Researcher: Which surface of the target does the binder cover?

Modeller: It covers neighbouring strands and helices on the addiction module antitoxin RelB from the Microgenomates group, a surface where hydrophobic side chains lie among charged ones. The structures and outcomes here are computed, not measured, so any effect on binding may be mistaken.

Researcher: The target sequence is: MATKILFHREVEKDLKKLPKNIRERFFKRVKSIGQNPLSGIPLKGEFEGSRKVRLGDYRIVYQFSAKKKLALVYRIESRQGVYKK

The starting binder, a nanobody, is: QVQLQESGGGLVQAGSSLRLACAATGSISNINYMGWYRQAPGKQRGMVAIILFGGVTNYADSVKGRFTISRDNAKNTVYLQMNSLKPEDTATYYCHAERYRFRGLDPDADDYWGQGTQVTVSS

Predicted complex (target, then binder):
């Protein structure tokens, strides 16, 4: 069974701020997450269960539940850090 | 709990246009996204177009520039405008909705599918 992909409403806000070509790449990367949800780099500590994958200068953060076969994409963040603004 | 009713399919010649509609009724709050999938005989069901809650869209490469997904929030209806139809667009087209029931990082989701509407494009 394929993993279902959900999008947190905050991710849609993030997507609207991105260039169109990055949005298209986002959906292709999310399809890959659905095909192999364990491919993301696991986060540790209080973020256990979350994973991240690279998207150019950004990263996609998602929570994966193997029991429910669901992946919630809940954040797109800049890889260059927040100190630039 | 969510009912999806497709309409607008048919038999047309290559180069023609069709507009599919999918009306959603029932417990339609918290729909994550809606979209159109299609399946030809002997093939797997594949995504054609999706529209997220806030209006962001995504399309399969094979239909970009020819198909447009849109939504009428007042009618809870999603449309697929299909222009420049080709014989390879022949398939059963299914409306899909995904509704999640719980917020947070451990949500549940339900899939809903319409009955499907046939689109046949003759050469």
């Amino acid at each position: 069974m394929a993993t279902k992909i959900l999008f947190h409403r905050e991710v849609e806000k993030d997507l609207k701020k991105l260039p169109k070509n990055i949005r298209e790449r986002f959906f292709k990367r999310v399809k890959s997450i659905g095909q192999n949800p364990l491919s993301g780099i696991p986060l540790k500590g209080e973020f256990e269960g979350s994973r991240k994958v690279r998207l150019g200068d950004y990263r996609i953060v998602y929570q994966f539940s193997a029991k429910k076969k669901l992946a919630l994409v809940y954040r797109i963040e800049s890889r260059q850090g927040v100190y630039k603004k | 709990q969510v009912q999806l009713q497709e309409s607008g399919g048919g038999l047309v010649q290559a180069g023609s246009s069709l507009r599919l509609a999918c009306a959603a009724t029932g417990s339609i709050s918290n729909i994550n996204y809606m979209g159109w999938y299609r399946q030809a005989p002997g093939k797997q069901r594949g995504m054609v177009a999706i529209i997220l809650f806030g209006g962001v869209t995504n399309y399969a490469d094979s239909v970009k520039g020819r198909f447009t997904i849109s939504r009428d929030n007042a009618k809870n209806t999603v449309y697929l405008q299909m222009n420049s139809l080709k014989p390879e667009d022949t398939a059963t087209y299914y409306c899909h909705a995904e509704r999640y029931r719980f917020r947070g990082l451990d949500p549940d989701a339900d899939d809903y599918w319409g009955q499907g509407t046939q689109v046949t494009v003759s050469s």

Numbering runs sequentially along each chain, with no antibody scheme. How does the binder sit at first?

Modeller: Its CDR2 loop lies against the target's helical residues E12, L15, K16 and F27. CDR3 covers the target's strand residues L6 and L72 and forms salt bridges with K4 and K68.

Researcher: What happens with N to E at position 58, in CDR2, and P to V at position 107, in CDR3?

Modeller: Computed binding goes down sharply. Binder N58 originally rests against target F27, and P107 against target L6 and L72, but the mutant has no reliable placement. A charge beside an aromatic ring could be costly, as could losing proline's rigidity. Both substitutions are dropped.

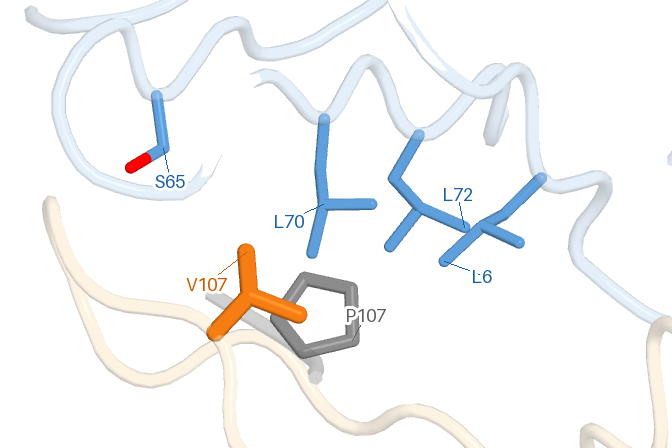
P to V at position 107 is shown near target L6, S65, L70 and L72, with the old side chain gray, the new one orange and target residues blue. Throughout, dashed lines are the polar contacts of just the one model drawn; the text counts only contacts that most of the models share.

Researcher: What about E to Q at position 98, in CDR3?

Modeller: This mutant is more likely to bind, by the model, and becomes the best design so far. Both side chains touch target L6, while binder L105 loses contact with target Q63. A neutral amide probably sits more comfortably than a charged carboxylate beside leucine.

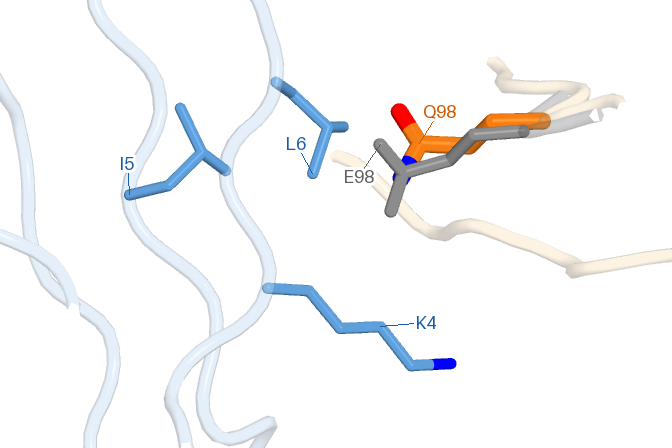
E to Q at position 98 is shown with target K4, I5 and L6.

Researcher: With Q98 in place, what does I to V at position 50, in CDR2, do?

Modeller: Computed binding goes down. Isoleucine reaches target F27, whereas valine, one carbon smaller, makes no lasting target contact. Binder K64 is no longer close to the like-charged target K28, but that apparently does not make up for the lost hydrophobic contact. I50 stays.

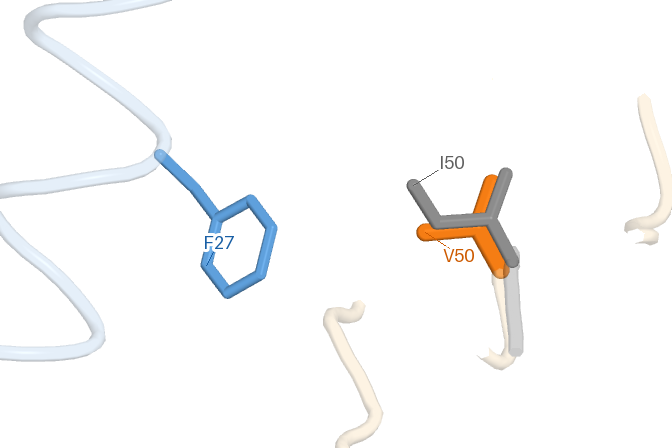
I to V at position 50 is shown beside target F27.

Researcher: And L to G at position 105, in CDR3?

Modeller: Computed binding is about level, so the best design so far keeps its leucine. That side chain touches target F47, while glycine holds no consistent contact, and binder K64 again parts from target K28. The leucine's contact seems to contribute little.

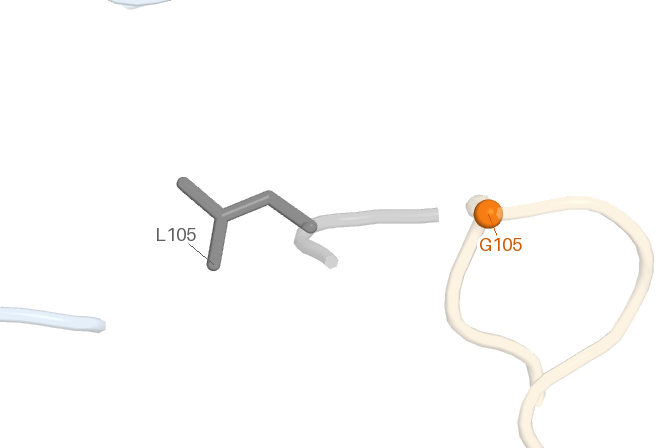
L to G at position 105 is shown with the old binder laid onto the new pose and no target residue near enough to draw.

Researcher: How about F to D at position 53, in CDR2, with D to F at position 106, in CDR3?

Modeller: By the model, the pair makes the nanobody more likely to bind, and both substitutions enter the best design so far. Binder F53 lies against target R9, whereas D53 only grazes R9 and E12. D106 has a salt bridge and a backbone hydrogen bond with target K68, whereas F106 spreads across target Q63, S65, K68, L70 and L72. Binder D108 also gains contact with K68, as P107 loses its backbone bond there. Covering the leucines with a ring is a plausible benefit, though this mutant cannot divide the credit.

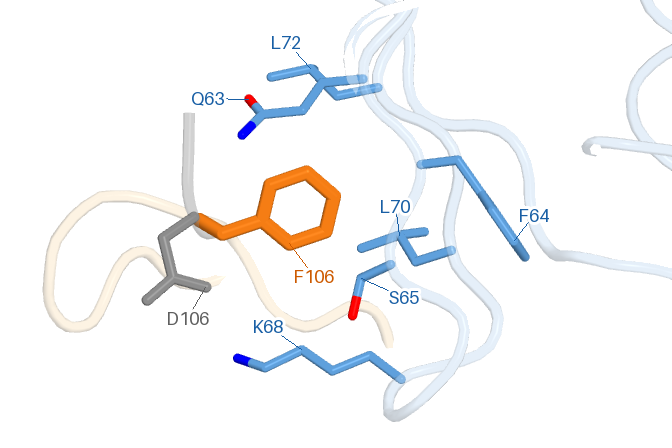
D to F at position 106 is shown among target Q63, F64, S65, K68, L70 and L72.

Researcher: From there, what does F to N at position 106 do?

Modeller: It sends computed binding down, so F106 is retained. Asparagine merely brushes target K68 and leaves the rest of the ring's patch. Binder P107 regains its backbone bond to K68, but D108 loses its contact and salt bridge with that lysine. This lone substitution suggests that the patch suits a large hydrophobic side chain.

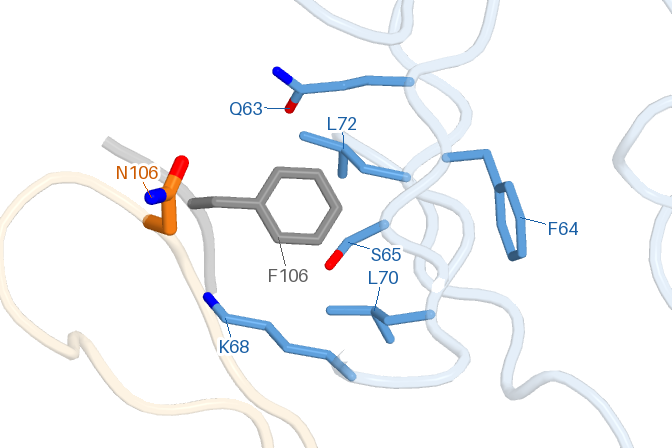
F to N at position 106 is shown with target Q63, F64, S65, K68, L70 and L72.

Researcher: What comes of Y to R at position 100 and D to G at position 108, both in CDR3?

Modeller: The mutant is far less likely to bind, by the model, and is set aside. Like tyrosine, R100 touches target L6. It adds a hydrogen bond to the target's F7 backbone and a salt bridge with E12, but sits near the positive R9. G108 gives up the salt bridge with target K68 and only skims L6 and L70. Meanwhile, binder G55 and V56 lose their backbone bonds to E12, and V56 stops resting against it. Arginine may be competing with CDR2 for that glutamate, although the loss of D108 could matter too.

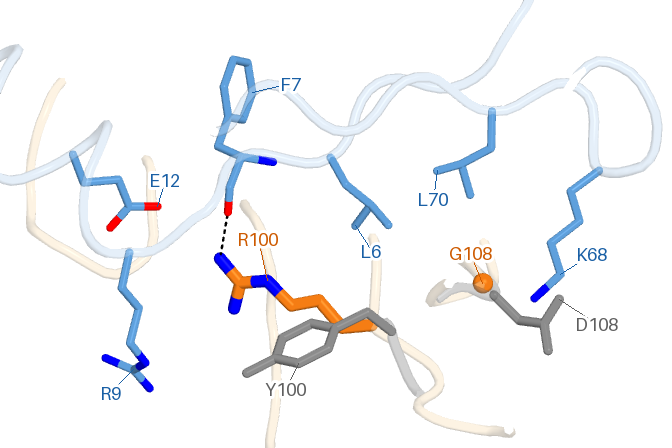
Y to R at position 100 and D to G at position 108 are shown with target L6, F7, R9, E12, K68 and L70.

Researcher: What about N to I at position 58?

Modeller: Computed binding falls steeply, and N58 stays. Isoleucine still touches target F27, but binder V56 no longer does, and binder K64 moves away from target K28. A branched side chain may disturb how CDR2 fits around the ring, though the contacts hardly explain so large a drop.

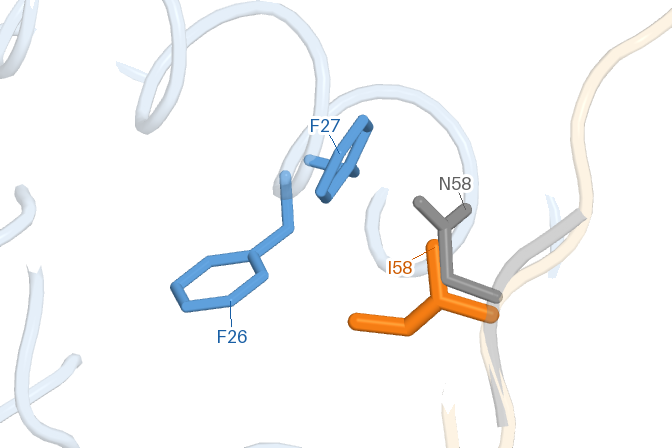
N to I at position 58 is shown near target F26 and F27.

Researcher: And G to Q at position 54, in CDR2, with P to D at position 107?

Modeller: Together they make binding much less likely, by the model, and neither is kept. The backbone of binder G54 hydrogen-bonds to target E12 and K16, and P107 covers target L6 and L72. The mutant's position is too uncertain to read new contacts. Glutamine may not suit a turn built around glycine, and aspartate would bring a charge to the leucines.

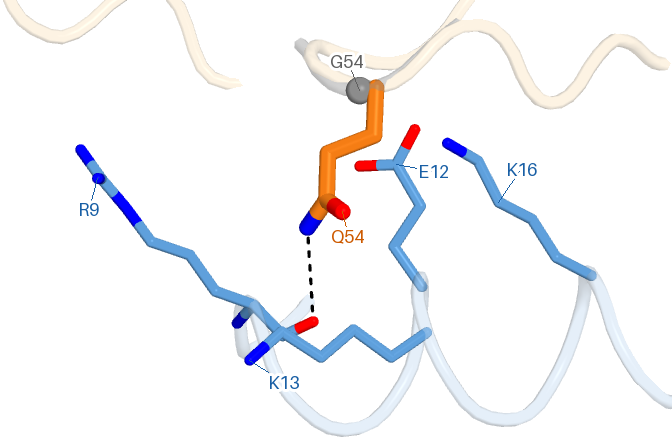
G to Q at position 54 is shown with target R9, E12, K13 and K16.

Researcher: How does Y to Q at position 100 fare?

Modeller: Computed binding goes a long way down, so Y100 remains. Glutamine still meets target L6, and binder A109 gains contact there. However, binder N32, in CDR1, loses both its contact with L6 and its hydrogen bond to the target's F7 backbone, and Q98 loses one to the I5 backbone. The tyrosine ring may hold its neighbours against this strand, a job that flexible glutamine or arginine might do poorly.

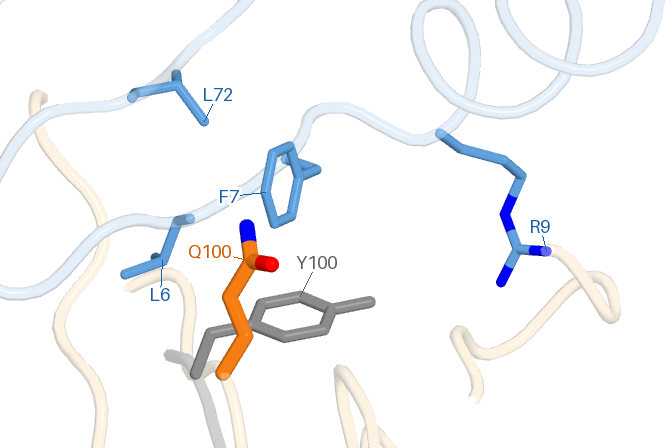
Y to Q at position 100 is shown with target L6, F7, R9 and L72.

Researcher: What about F to L at position 102 and D to Q at position 111, both in CDR3?

Modeller: Computed binding goes up, making this the best design so far. Neither residue at 102 keeps a contact with the target. Q111 still lies along target K4 but lacks aspartate's salt bridge, and binder F106 no longer nestles against target K68. These contacts do not explain the gain, and either substitution could be responsible.

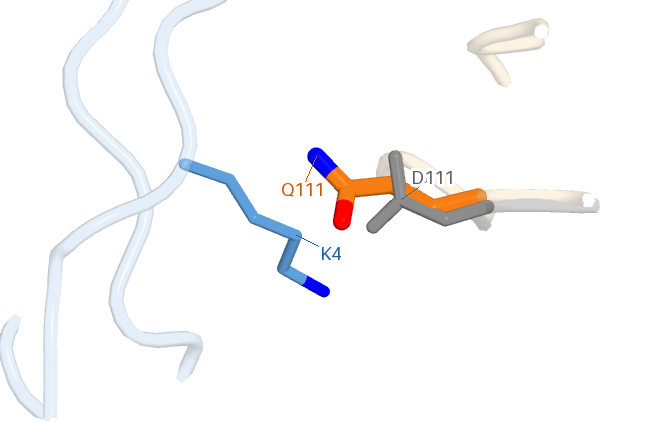
D to Q at position 111 is shown beside target K4.

Researcher: On that background, what happens with Y to P at position 33, in CDR1, and N to F at position 58?

Modeller: The model makes this mutant far less likely to bind, and it is discarded. Binder Y33 and N58 touch target F7 and F27 respectively, and after the change no dependable arrangement emerges. Proline removes an aromatic contact and constrains the backbone, while phenylalanine may fit poorly at 58, as isoleucine seems to.

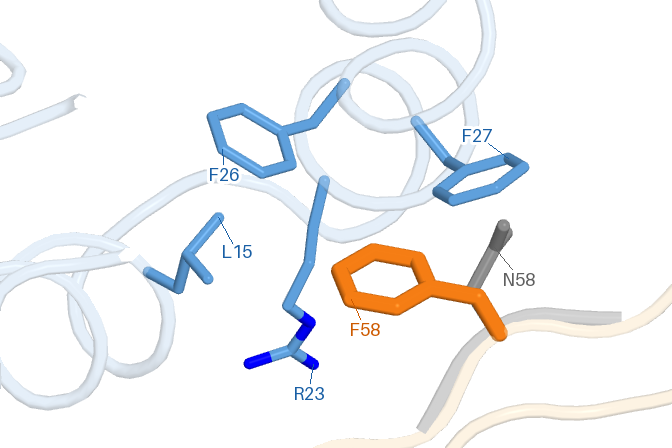
N to F at position 58 is shown with target L15, R23, F26 and F27.

Researcher: And L to A at position 52, in CDR2, with F to G at position 106?

Modeller: Down goes computed binding, by a wide margin, so neither carries forward. Binder L52 touches target F7, E12 and F27. F106 covers target Q63, S65, L70 and L72, with a backbone bond to K68. The mutant cannot be placed with confidence, perhaps because both loops lose hydrophobic bulk at once.

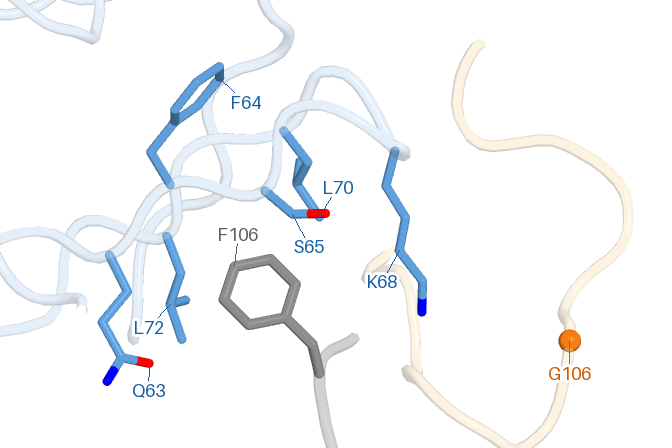
F to G at position 106 is shown with target Q63, F64, S65, K68, L70 and L72, with the mutant laid onto the earlier design's pose.

Researcher: What about L to K at position 52 with F to A at position 106?

Modeller: That mutant is much less likely to bind, by the model, and L52 and F106 stay. Their contacts give way to an uncertain placement. Lysine is long but would put a charge by target F7 and F27, and alanine is probably too small to cover target L70 and L72. The two effects cannot be separated.

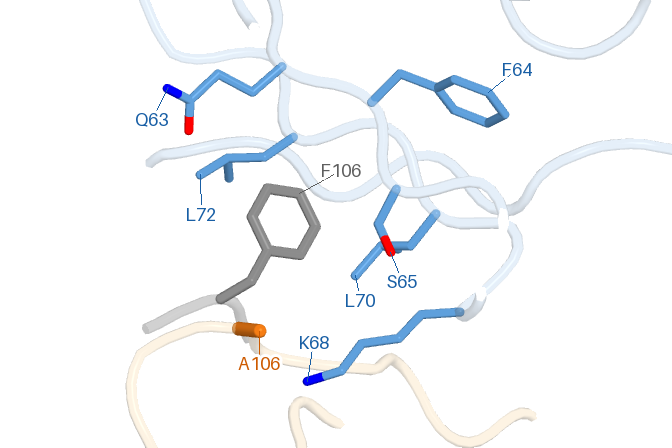
F to A at position 106 is shown with target Q63, F64, S65, K68, L70 and L72, with the mutant overlaid on the earlier design's pose.

Researcher: How about T to V at position 57, in CDR2, with P to W at position 107?

Modeller: Computed binding drops heavily, and both are left out. Binder T57 only grazes target F27, while P107 sits against target L6 and L72. No trustworthy pose remains. Tryptophan may crowd the leucines or unsettle the loop, but every substitution at 107 comes with another, so proline's importance is an inference.

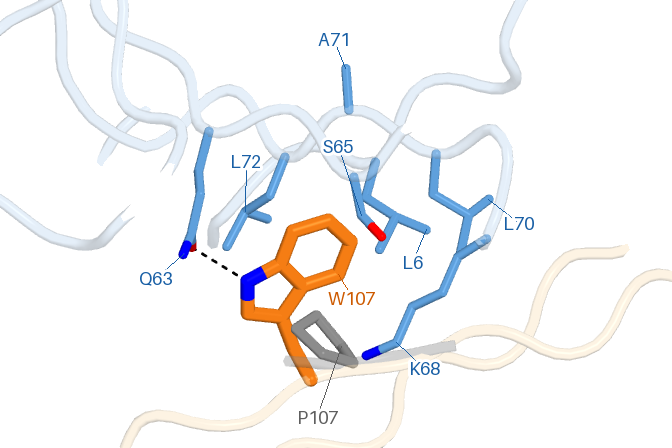
P to W at position 107 is shown with target L6, Q63, S65, K68, L70, A71 and L72.

Researcher: And N to T at position 58 with R to Q at position 103, in CDR3?

Modeller: Binding becomes far less likely, by the model, and the best design so far stands. Binder N58 rests on target F27 and R103 just brushes target K68, while the mutant's contacts cannot be established. Given the other results at 58, losing asparagine is the likelier cause, though unproven.

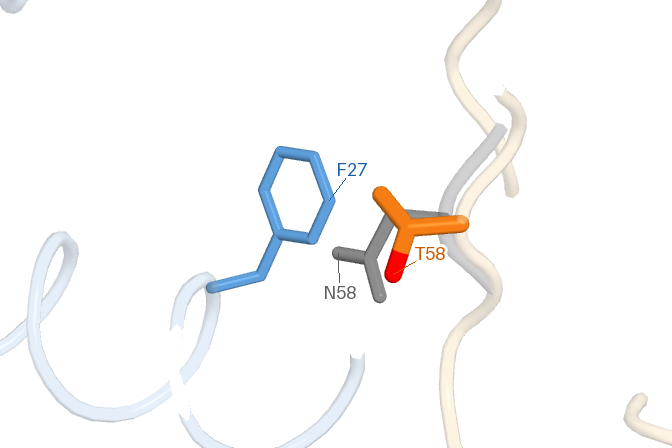
N to T at position 58 is shown beside target F27, with the mutant laid onto the earlier design's pose.

Researcher: Which design is best overall?

Modeller: The one carrying D53, Q98, L102, F106 and Q111: QVQLQESGGGLVQAGSSLRLACAATGSISNINYMGWYRQAPGKQRGMVAIILDGGVTNYADSVKGRFTISRDNAKNTVYLQMNSLKPEDTATYYCHAQRYRLRGLFPDADQYWGQGTQVTVSS

By the model, it is far more likely to bind than the starting nanobody, and its interface is predicted with confidence. Here binder D53 forms a salt bridge with target R9, and framework residues D61 and K64 pair with target K28 and E24 respectively.

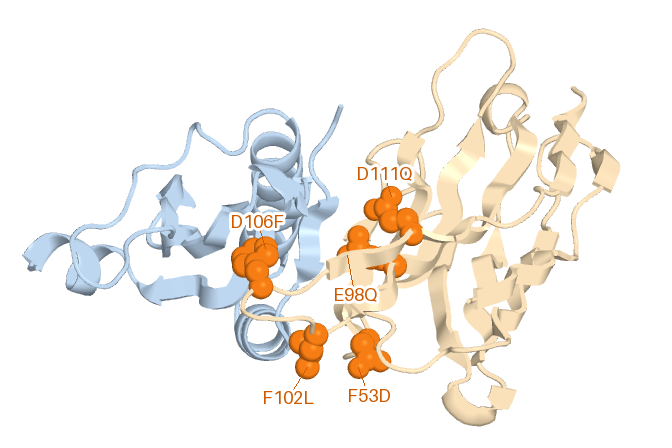
The final complex is shown with the target pale blue, the binder pale orange and side chains that differ from the start as orange spheres.

Researcher: So what does this target want from a binder?

Modeller: The predictions favor coverage of two hydrophobic patches. Around target L6, L70 and L72, they favor aromatic rings at binder positions 100 and 106 and a neutral amide at 98. Around target F7 and F27, they favor isoleucine at 50 and asparagine at 58. Paired substitutions give weaker support for keeping Y33, L52 and P107, along with G54 for its backbone bonds to target E12 and K16, and D108 for its salt bridge with target K68.

They argue against shrinking the side chains at 50 and 106, replacing the ring at 100 with a flexible polar chain, or assuming that a more hydrophobic residue helps at 58. Charge pairing alone is a poor guide, since computed binding rises in one mutant that loses the salt bridge to target K4 and falls in another that gains one to E12.